# Design review: a nanobody against a dodecin domain-containing protein

An arginine near the N-terminus stood out at this site on the dodecin domain-containing protein from Acidimicrobiia bacterium, a positive charge on a surface rich in acidic and hydrophobic residues. All structures and outcomes here came from computational prediction, not from measurement.

Target sequence: MPDRLDSNAVKIIEIMGVSTKSYEEAVDHAVAKAAESINGITNVEIITQTATVRDGNVVRYEATVKLSFVVR

Starting nanobody: EVQLVESGGGTVQPGGSLRLSCEVSGTISSVNIIGWDRQAPGKQRELVATITSSDIINYADSVKGRFAISRDKDKNTVYLEMNNLKPEDTAVYYCDVRPLDFRSRRLFISWGQGTQVTVSS

The predicted pose of the binder on its target:
């Protein structure tokens, strides 16, 4: 089912969220950070998941996401 | 499979208060956005409030200071406390839940059927 009536256009940004713990937290950080300044986040799409590795250990989980917003 | 049951709507006088509830059944991803929308007669549906899985809250300018969104994770329930209600708040209020599915890499969206709020003098 379609949700709310949005405008005929949406604004999309790409943000890389990061976390020392998981990809879930990395995405959550990206969404949370964007939500501090932008109302109306309606969609999230994961584009890539990468990691920084040191001495055989993941030290940073990295999730690049597209976030969609309502346009005024 | 996620299902939503909305309740708490009704008719109140200006200045009154209502508390809407959205009970979410089923298992949802730890990364999610939950929101309340409304649609007044003859108007487009508009976002009222959102809460993220990190408890970041956003409100439409028209309801700031009067409405409060919250969640009870033990009951899988999201609330919208509406205070100092005005005739322009009259609308059908919809709950939605948007969990992120890491397999498909997208949010999938579940909506409630809506609950009527009427503020009349």
């Amino acid at each position: 089912m379609p949700d709310r009536l949005d405008s005929n256009a949406v604004k999309i940004i790409e943000i890389m969220g990061v976390s020392t713990k998981s990809y879930e937290e990395a995405v959550d950080h990206a969404v949370a950070k964007a939500a501090e300044s932008i109302n109306g986040i309606t969609n999230v799409e994961i584009i890539t998941q990468t990691a920084t590795v040191r001495d055989g250990n993941v030290v940073r989980y990295e999730a690049t996401v597209k976030l969609s917003f309502v346009v005024r | 499979e996620v299902q939503l049951v909305e309740s708490g709507g009704g008719t109140v006088q200006p200045g009154g208060s209502l508390r809407l509830s959205c009970e979410v059944s089923g298992t949802i991803s730890s990364v999610n956005i939950i929101g309340w929308d409304r649609q007044a007669p003859g108007k487009q549906r508009e976002l009222v409030a959102t809460i993220t899985s990190s408890d970041i809250i956003n409100y439409a300018d028209s309801v700031k200071g009067r409405f409060a969104i919250s969640r009870d994770k033990d009951k899988n329930t999201v609330y919208l406390e509406m205070n100092n209600l005005k005739p322009e708040d009259t609308a059908v209020y919809y709950c939605d839940v948007r969990p992120l599915d890491f397999r498909s890499r997208r949010l999938f969206i579940s909506w409630g059927q809506g609950t009527q709020v009427t503020v009349s003098s």

Numbering ran sequentially along each chain, without an antibody scheme. In the starting model, that arginine, target R4, formed salt bridges with binder D37 and D96. CDR1 and CDR2 lay along the target helix spanning Y23 to E36. CDR3 paired with the edge of the target strand from T42 to Q49, and set binder L100 and F102 between strand and helix.

## 1. Position 96

Substituting D to Y at position 96 in CDR3 made predicted affinity fall sharply. The aspartate had formed a salt bridge with target R4, and the variant could not be placed reliably. Tyrosine removed a charge and added a large ring, either of which might have disturbed the region. The starting design remained the current lead.

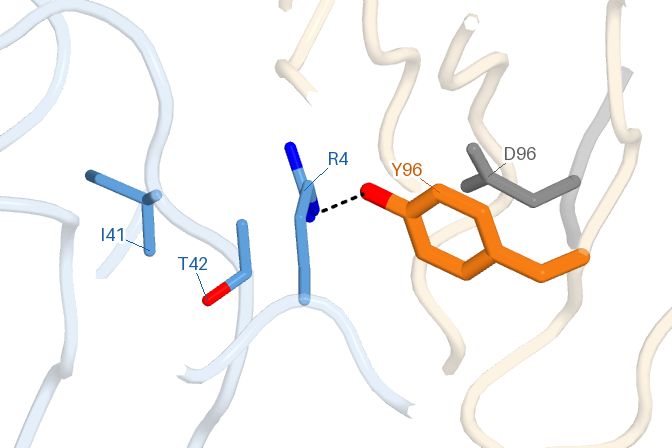
D to Y at binder position 96, with the old side chain gray, the new one orange, and target R4, I41 and T42 blue. The close-ups each come from a single predicted structure, whose polar contacts are dashed; the description keeps to bonds found in a majority of the models.

## 2. Positions 31, 100 and 105

With V to H at position 31, L to V at position 100 and R to N at position 105, the design ranked far lower. Binder V31 had touched target E24, binder L100 had rested against target V27 and I46, and binder R105 had hydrogen-bonded to the strand's backbone. Shortening the leucine may have loosened the packing, but no dependable complex emerged and the substitutions could not be separated.

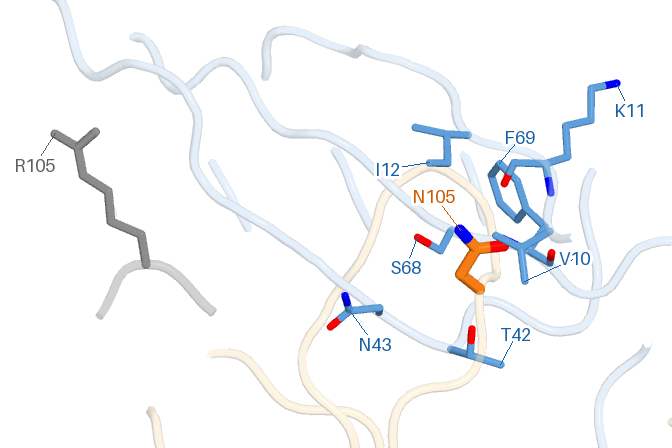
R to N at binder position 105, overlaid on the earlier pose, with target residues including K11, T42 and N43.

## 3. Positions 98, 102 and 107

This trial combined R to D at position 98, F to I at position 102 and L to F at position 107, and predicted affinity fell steeply. Binder R98 had sat near target R4 and hydrogen-bonded to the backbone of target T42. Binder F102 had covered target Y23, E24, V27 and I46, while binder L107 lay against target N43 and V44. Any relief of charge repulsion was apparently outweighed, and the binding geometry became uncertain.

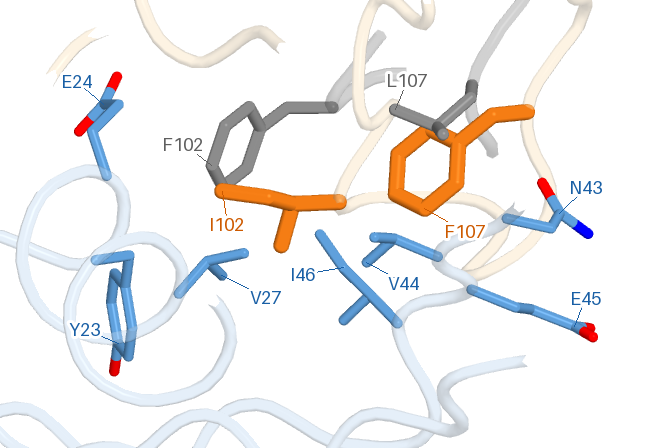
F to I at binder position 102 and L to F at 107, overlaid on the earlier pose, with target Y23, V27, V44 and I46.

## 4. Position 31

V to I at position 31 in CDR1 ranked lower than the current lead. The valine had contacted target E24, and the variant lacked a trustworthy placement. There may have been little room for a larger residue, although the contacts did not establish why so small a change mattered.

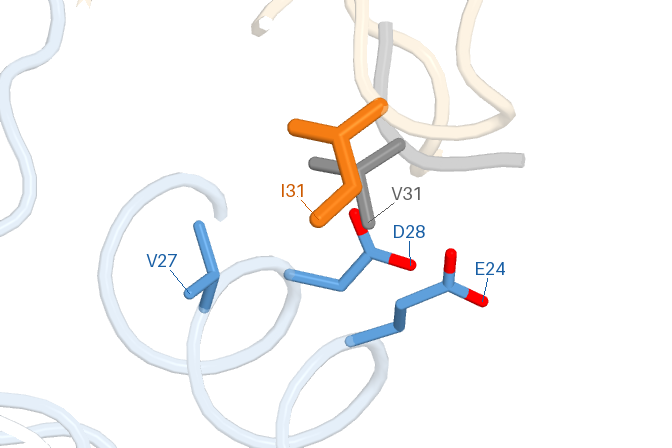
V to I at binder position 31, with target E24, V27 and D28.

## 5. Position 98

After R to W at position 98, predicted affinity fell. Tryptophan removed the positive charge near target R4, but also the group that had hydrogen-bonded to the backbone of target T42. The resulting pose was doubtful. A rigid, bulky ring perhaps suited this spot less than a flexible, charged chain.

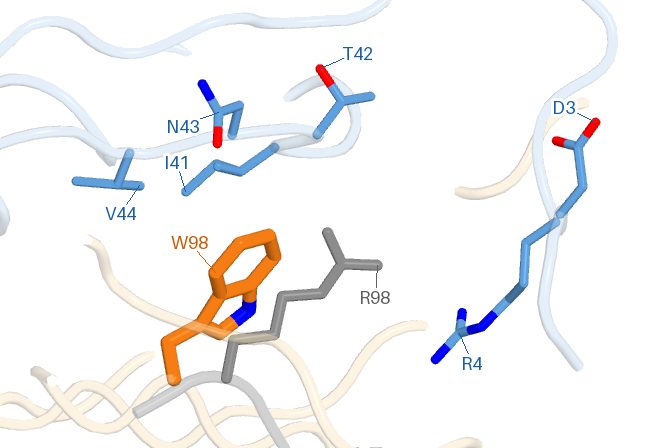
R to W at binder position 98, with target R4, I41, T42 and V44.

## 6. Position 98

After R to K at position 98, predicted affinity rose sharply, and the variant became the current lead. Lysine still sat near target R4 and gave up the hydrogen bond to target T42. Binder L100 gained contact with target V44, while binder V31 and F102 lost contact with target E24 and Y23, respectively.

The salt bridge from binder D96 to target R4 also disappeared, suggesting that its loss alone did not explain trial 1. The slimmer lysine may have let CDR3 settle better, but the contacts did not account for so large a gain.

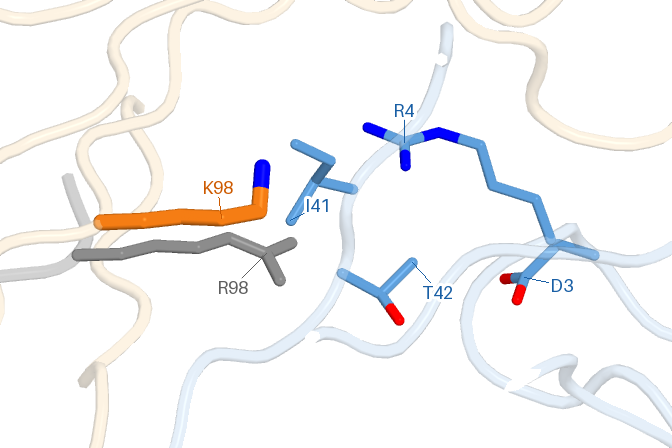
R to K at binder position 98, with target D3, R4, I41 and T42.

## 7. Position 100

L to E at position 100 ranked far below the current lead. Leucine had nestled against target V27, V44 and I46, a wholly hydrophobic patch. Burying a carboxylate there would strip away its water without supplying a partner, which probably explained why no credible complex was predicted.

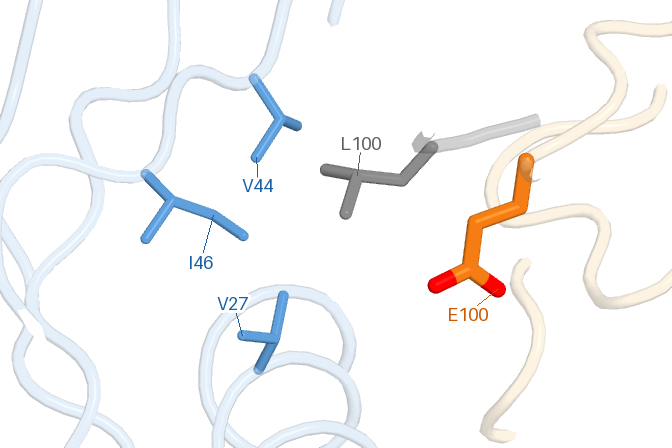
L to E at binder position 100, overlaid on the earlier pose, with target V27, V44 and I46.

## 8. Positions 56 and 107

Together, I to V at position 56 and L to M at position 107 ranked higher, and both were carried forward. Binder V56 kept the contacts with target A32, A35 and E36. Binder M107 still lay against target N43 and V44, preserving the backbone hydrogen bond to the latter.

Binder V31, K98 and W111 gained contacts with target V27, T42 and P2, respectively, while binder R106 eased away from target E45. This suggested a subtle reseating, for which neither substitution could be credited alone.

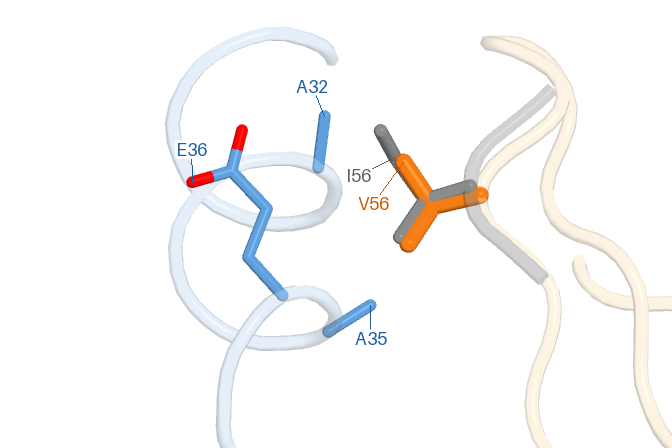
I to V at binder position 56, with target A32, A35 and E36.

## 9. Positions 59, 100 and 102

Y to I at position 59, L to P at position 100 and F to W at position 102 brought a large fall in predicted affinity. The backbone of binder Y59 had hydrogen-bonded to target N39, while binder L100 and F102 had both met target I46. Proline could have distorted CDR3, and tryptophan could have crowded the helix, but the unreliable model left the cause open.

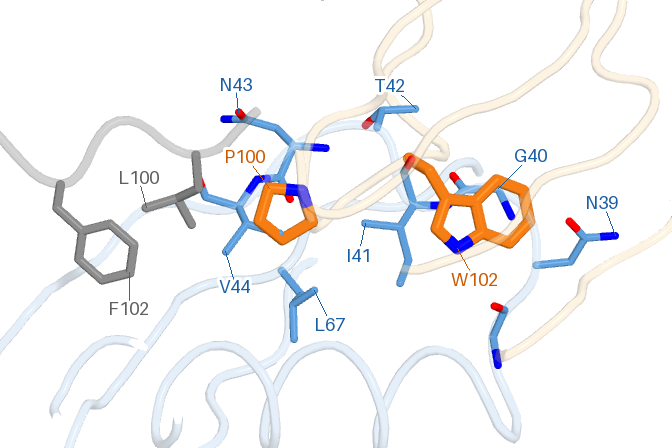
F to W at binder position 102 and L to P at 100, overlaid on the earlier pose, with target I38 through V44.

## 10. Position 54

S to K at position 54 left predicted affinity essentially unchanged and was not kept. Serine's hydrogen bond to target D28 gave way to lysine lying against target D28 and A32. Binder V31 lost contact with target V27, as did binder L47 with target R4. The new packing seemingly offset these losses.

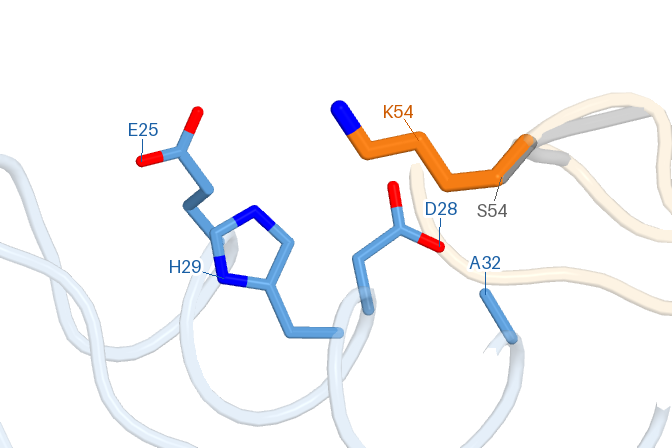
S to K at binder position 54, with target E25, D28, H29 and A32.

## 11. Positions 59, 105 and 109

A variant carrying Y to N at position 59, R to Y at position 105 and I to L at position 109 ranked much lower. Binder Y59 and R105 had used their backbones to hydrogen-bond with target N39 and I46, and binder I109 had only grazed target M1. Such bonds could in principle survive substitution, so the old contacts did not explain why the placement became uncertain.

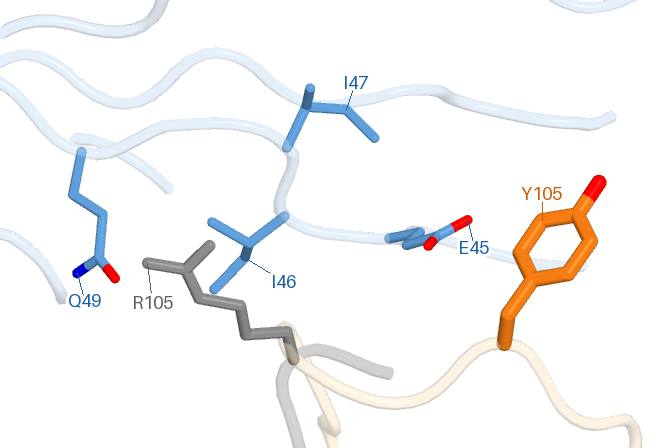
R to Y at binder position 105, overlaid on the earlier pose, with target E45, I46, I47 and Q49.

## 12. Positions 54, 58 and 100

When S to T at position 54, N to F at position 58 and L to R at position 100 were combined, predicted affinity fell heavily. Binder S54 had hydrogen-bonded to target D28, and binder N58 to the backbone of target A35 and I38. Phenylalanine could not replace the asparagine's bonds, and arginine brought charge to the position facing target V44 and I46. Either might have cost the design its well-defined pose.

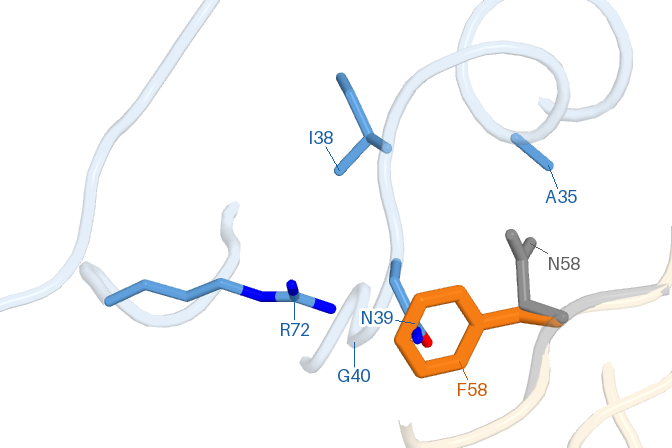
N to F at binder position 58, overlaid on the earlier pose, with target A35, I38 and N39.

## 13. Positions 33, 59 and 102

I to A at position 33, Y to D at position 59 and F to K at position 102 together ranked far lower. Binder I33 had leaned on target V31 and I41, and binder F102 on target E24, V27 and I46. No convincing arrangement was found. Lost hydrophobic contact was a plausible cause, though the new aspartate could also have contributed.

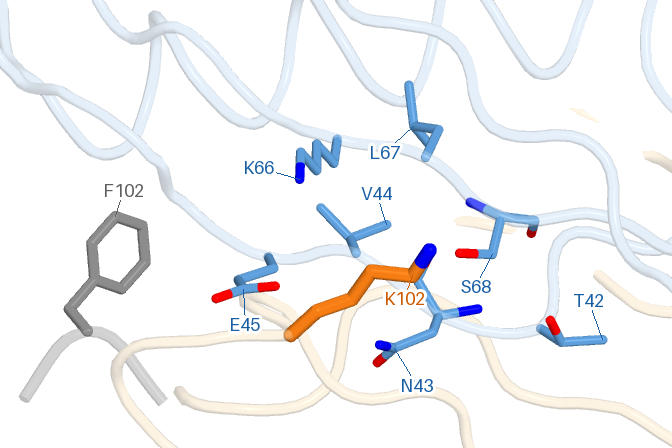
F to K at binder position 102, overlaid on the earlier pose, with target T42 through E45 and K66 through S68.

## 14. Position 52

With T to D at position 52 in CDR2, predicted affinity fell steeply. Threonine had only brushed target V31 and A35, yet the variant could not be positioned with confidence. A charge beside these nonpolar helix residues was probably costly, however light the original contact had been.

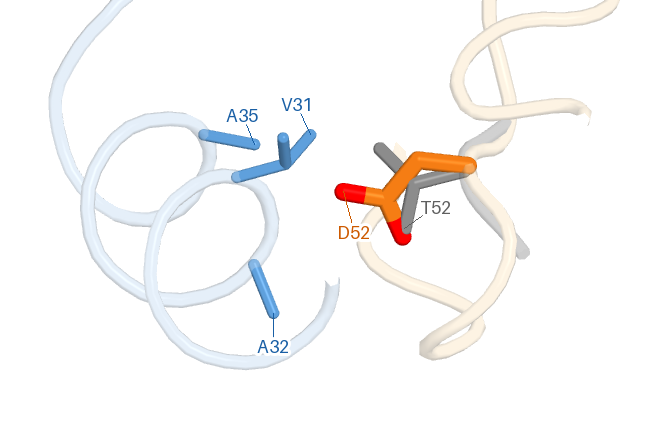
T to D at binder position 52, overlaid on the earlier pose, with target V31, A32 and A35.

## 15. Position 105

R to G at position 105 ranked about level with the current lead, which kept its arginine. Glycine lost the packing against target I46 but preserved the backbone hydrogen bond to it. Elsewhere, binder R45 came against target D3 and the like-charged R4. The backbone pairing at position 105 therefore appeared to matter more than the arginine side chain.

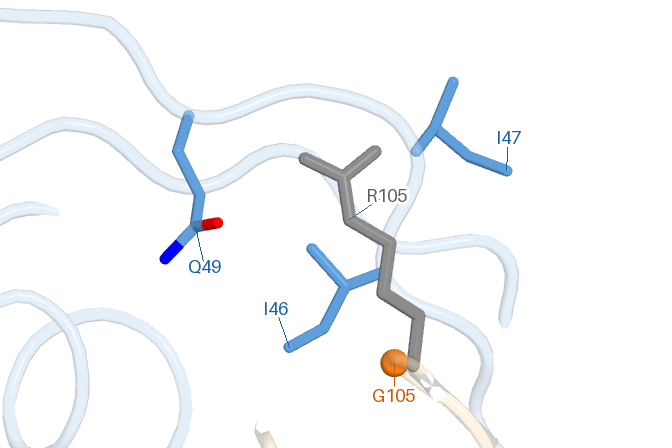
R to G at binder position 105, with target I46, I47 and Q49.

## 16. Positions 100, 102 and 106

With L to I at position 100, F to M at position 102 and R to K at position 106, predicted affinity rose, and all three were kept. Binder I100 retained contact with target V44 and I46, while binder M102 reached target Y23 as well as E24, V27 and I46. Binder K106 formed a salt bridge with target E45, which the arginine had only skimmed.

Binder S30 gained a hydrogen bond to target E24, which binder V31 also touched again, and contact with target T42 passed from binder K98 to M107. Flexible hydrophobic packing and better charge pairing may both have helped, but no substitution was isolated.

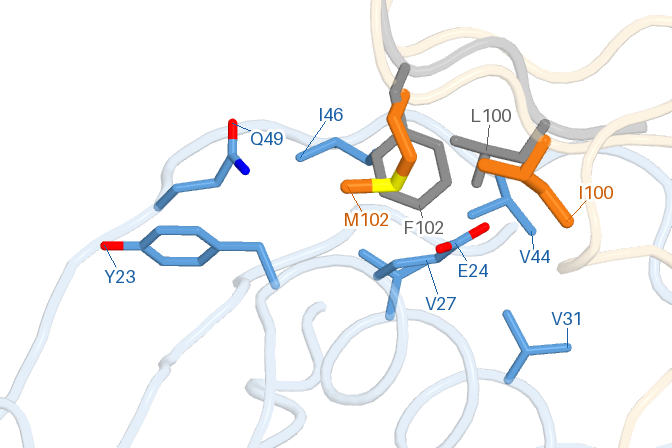
F to M at binder position 102 and L to I at 100, with target Y23, E24, V27, V44 and I46.

## The final design and what the target favored

The design from trial 16 was the best overall, ranking far higher than the start with a confidently predicted interface. It carried the new residues V56, K98, I100, M102, K106 and M107.

Final sequence: EVQLVESGGGTVQPGGSLRLSCEVSGTISSVNIIGWDRQAPGKQRELVATITSSDVINYADSVKGRFAISRDKDKNTVYLEMNNLKPEDTAVYYCDVKPIDMRSRKMFISWGQGTQVTVSS

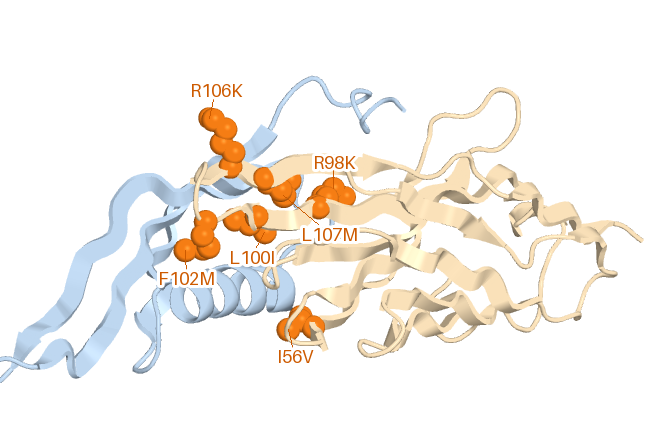
The whole final complex, with the target pale blue, the binder pale orange and side chains that differ from the start as orange spheres.

The predictions favored hydrophobic side chains of moderate size at binder positions 100 and 102, covering target V27, V44 and I46. Binder positions 105 and 107 supplied backbone pairing with the strand, with methionine at 107 lying along it and lysine at 106 meeting target E45. The clearest single preference was lysine at binder position 98, despite the nearby target R4, which remained paired with binder D37.

Along the helix and the following loop, the favored models used aliphatic residues at binder positions 31, 33 and 56, and small hydrogen-bonding residues at 30, 53, 54 and 58, although 54 also tolerated lysine.

The predictions disfavored acidic residues at binder positions 52 and 100, tyrosine at 96, tryptophan at 98 and isoleucine at 31. Evidence against proline or arginine at 100 and lysine at 102 was weaker, because each came with other substitutions. Every rise in predicted affinity came from substitutions that adjusted shape while keeping hydrophobic residues hydrophobic and basic residues basic.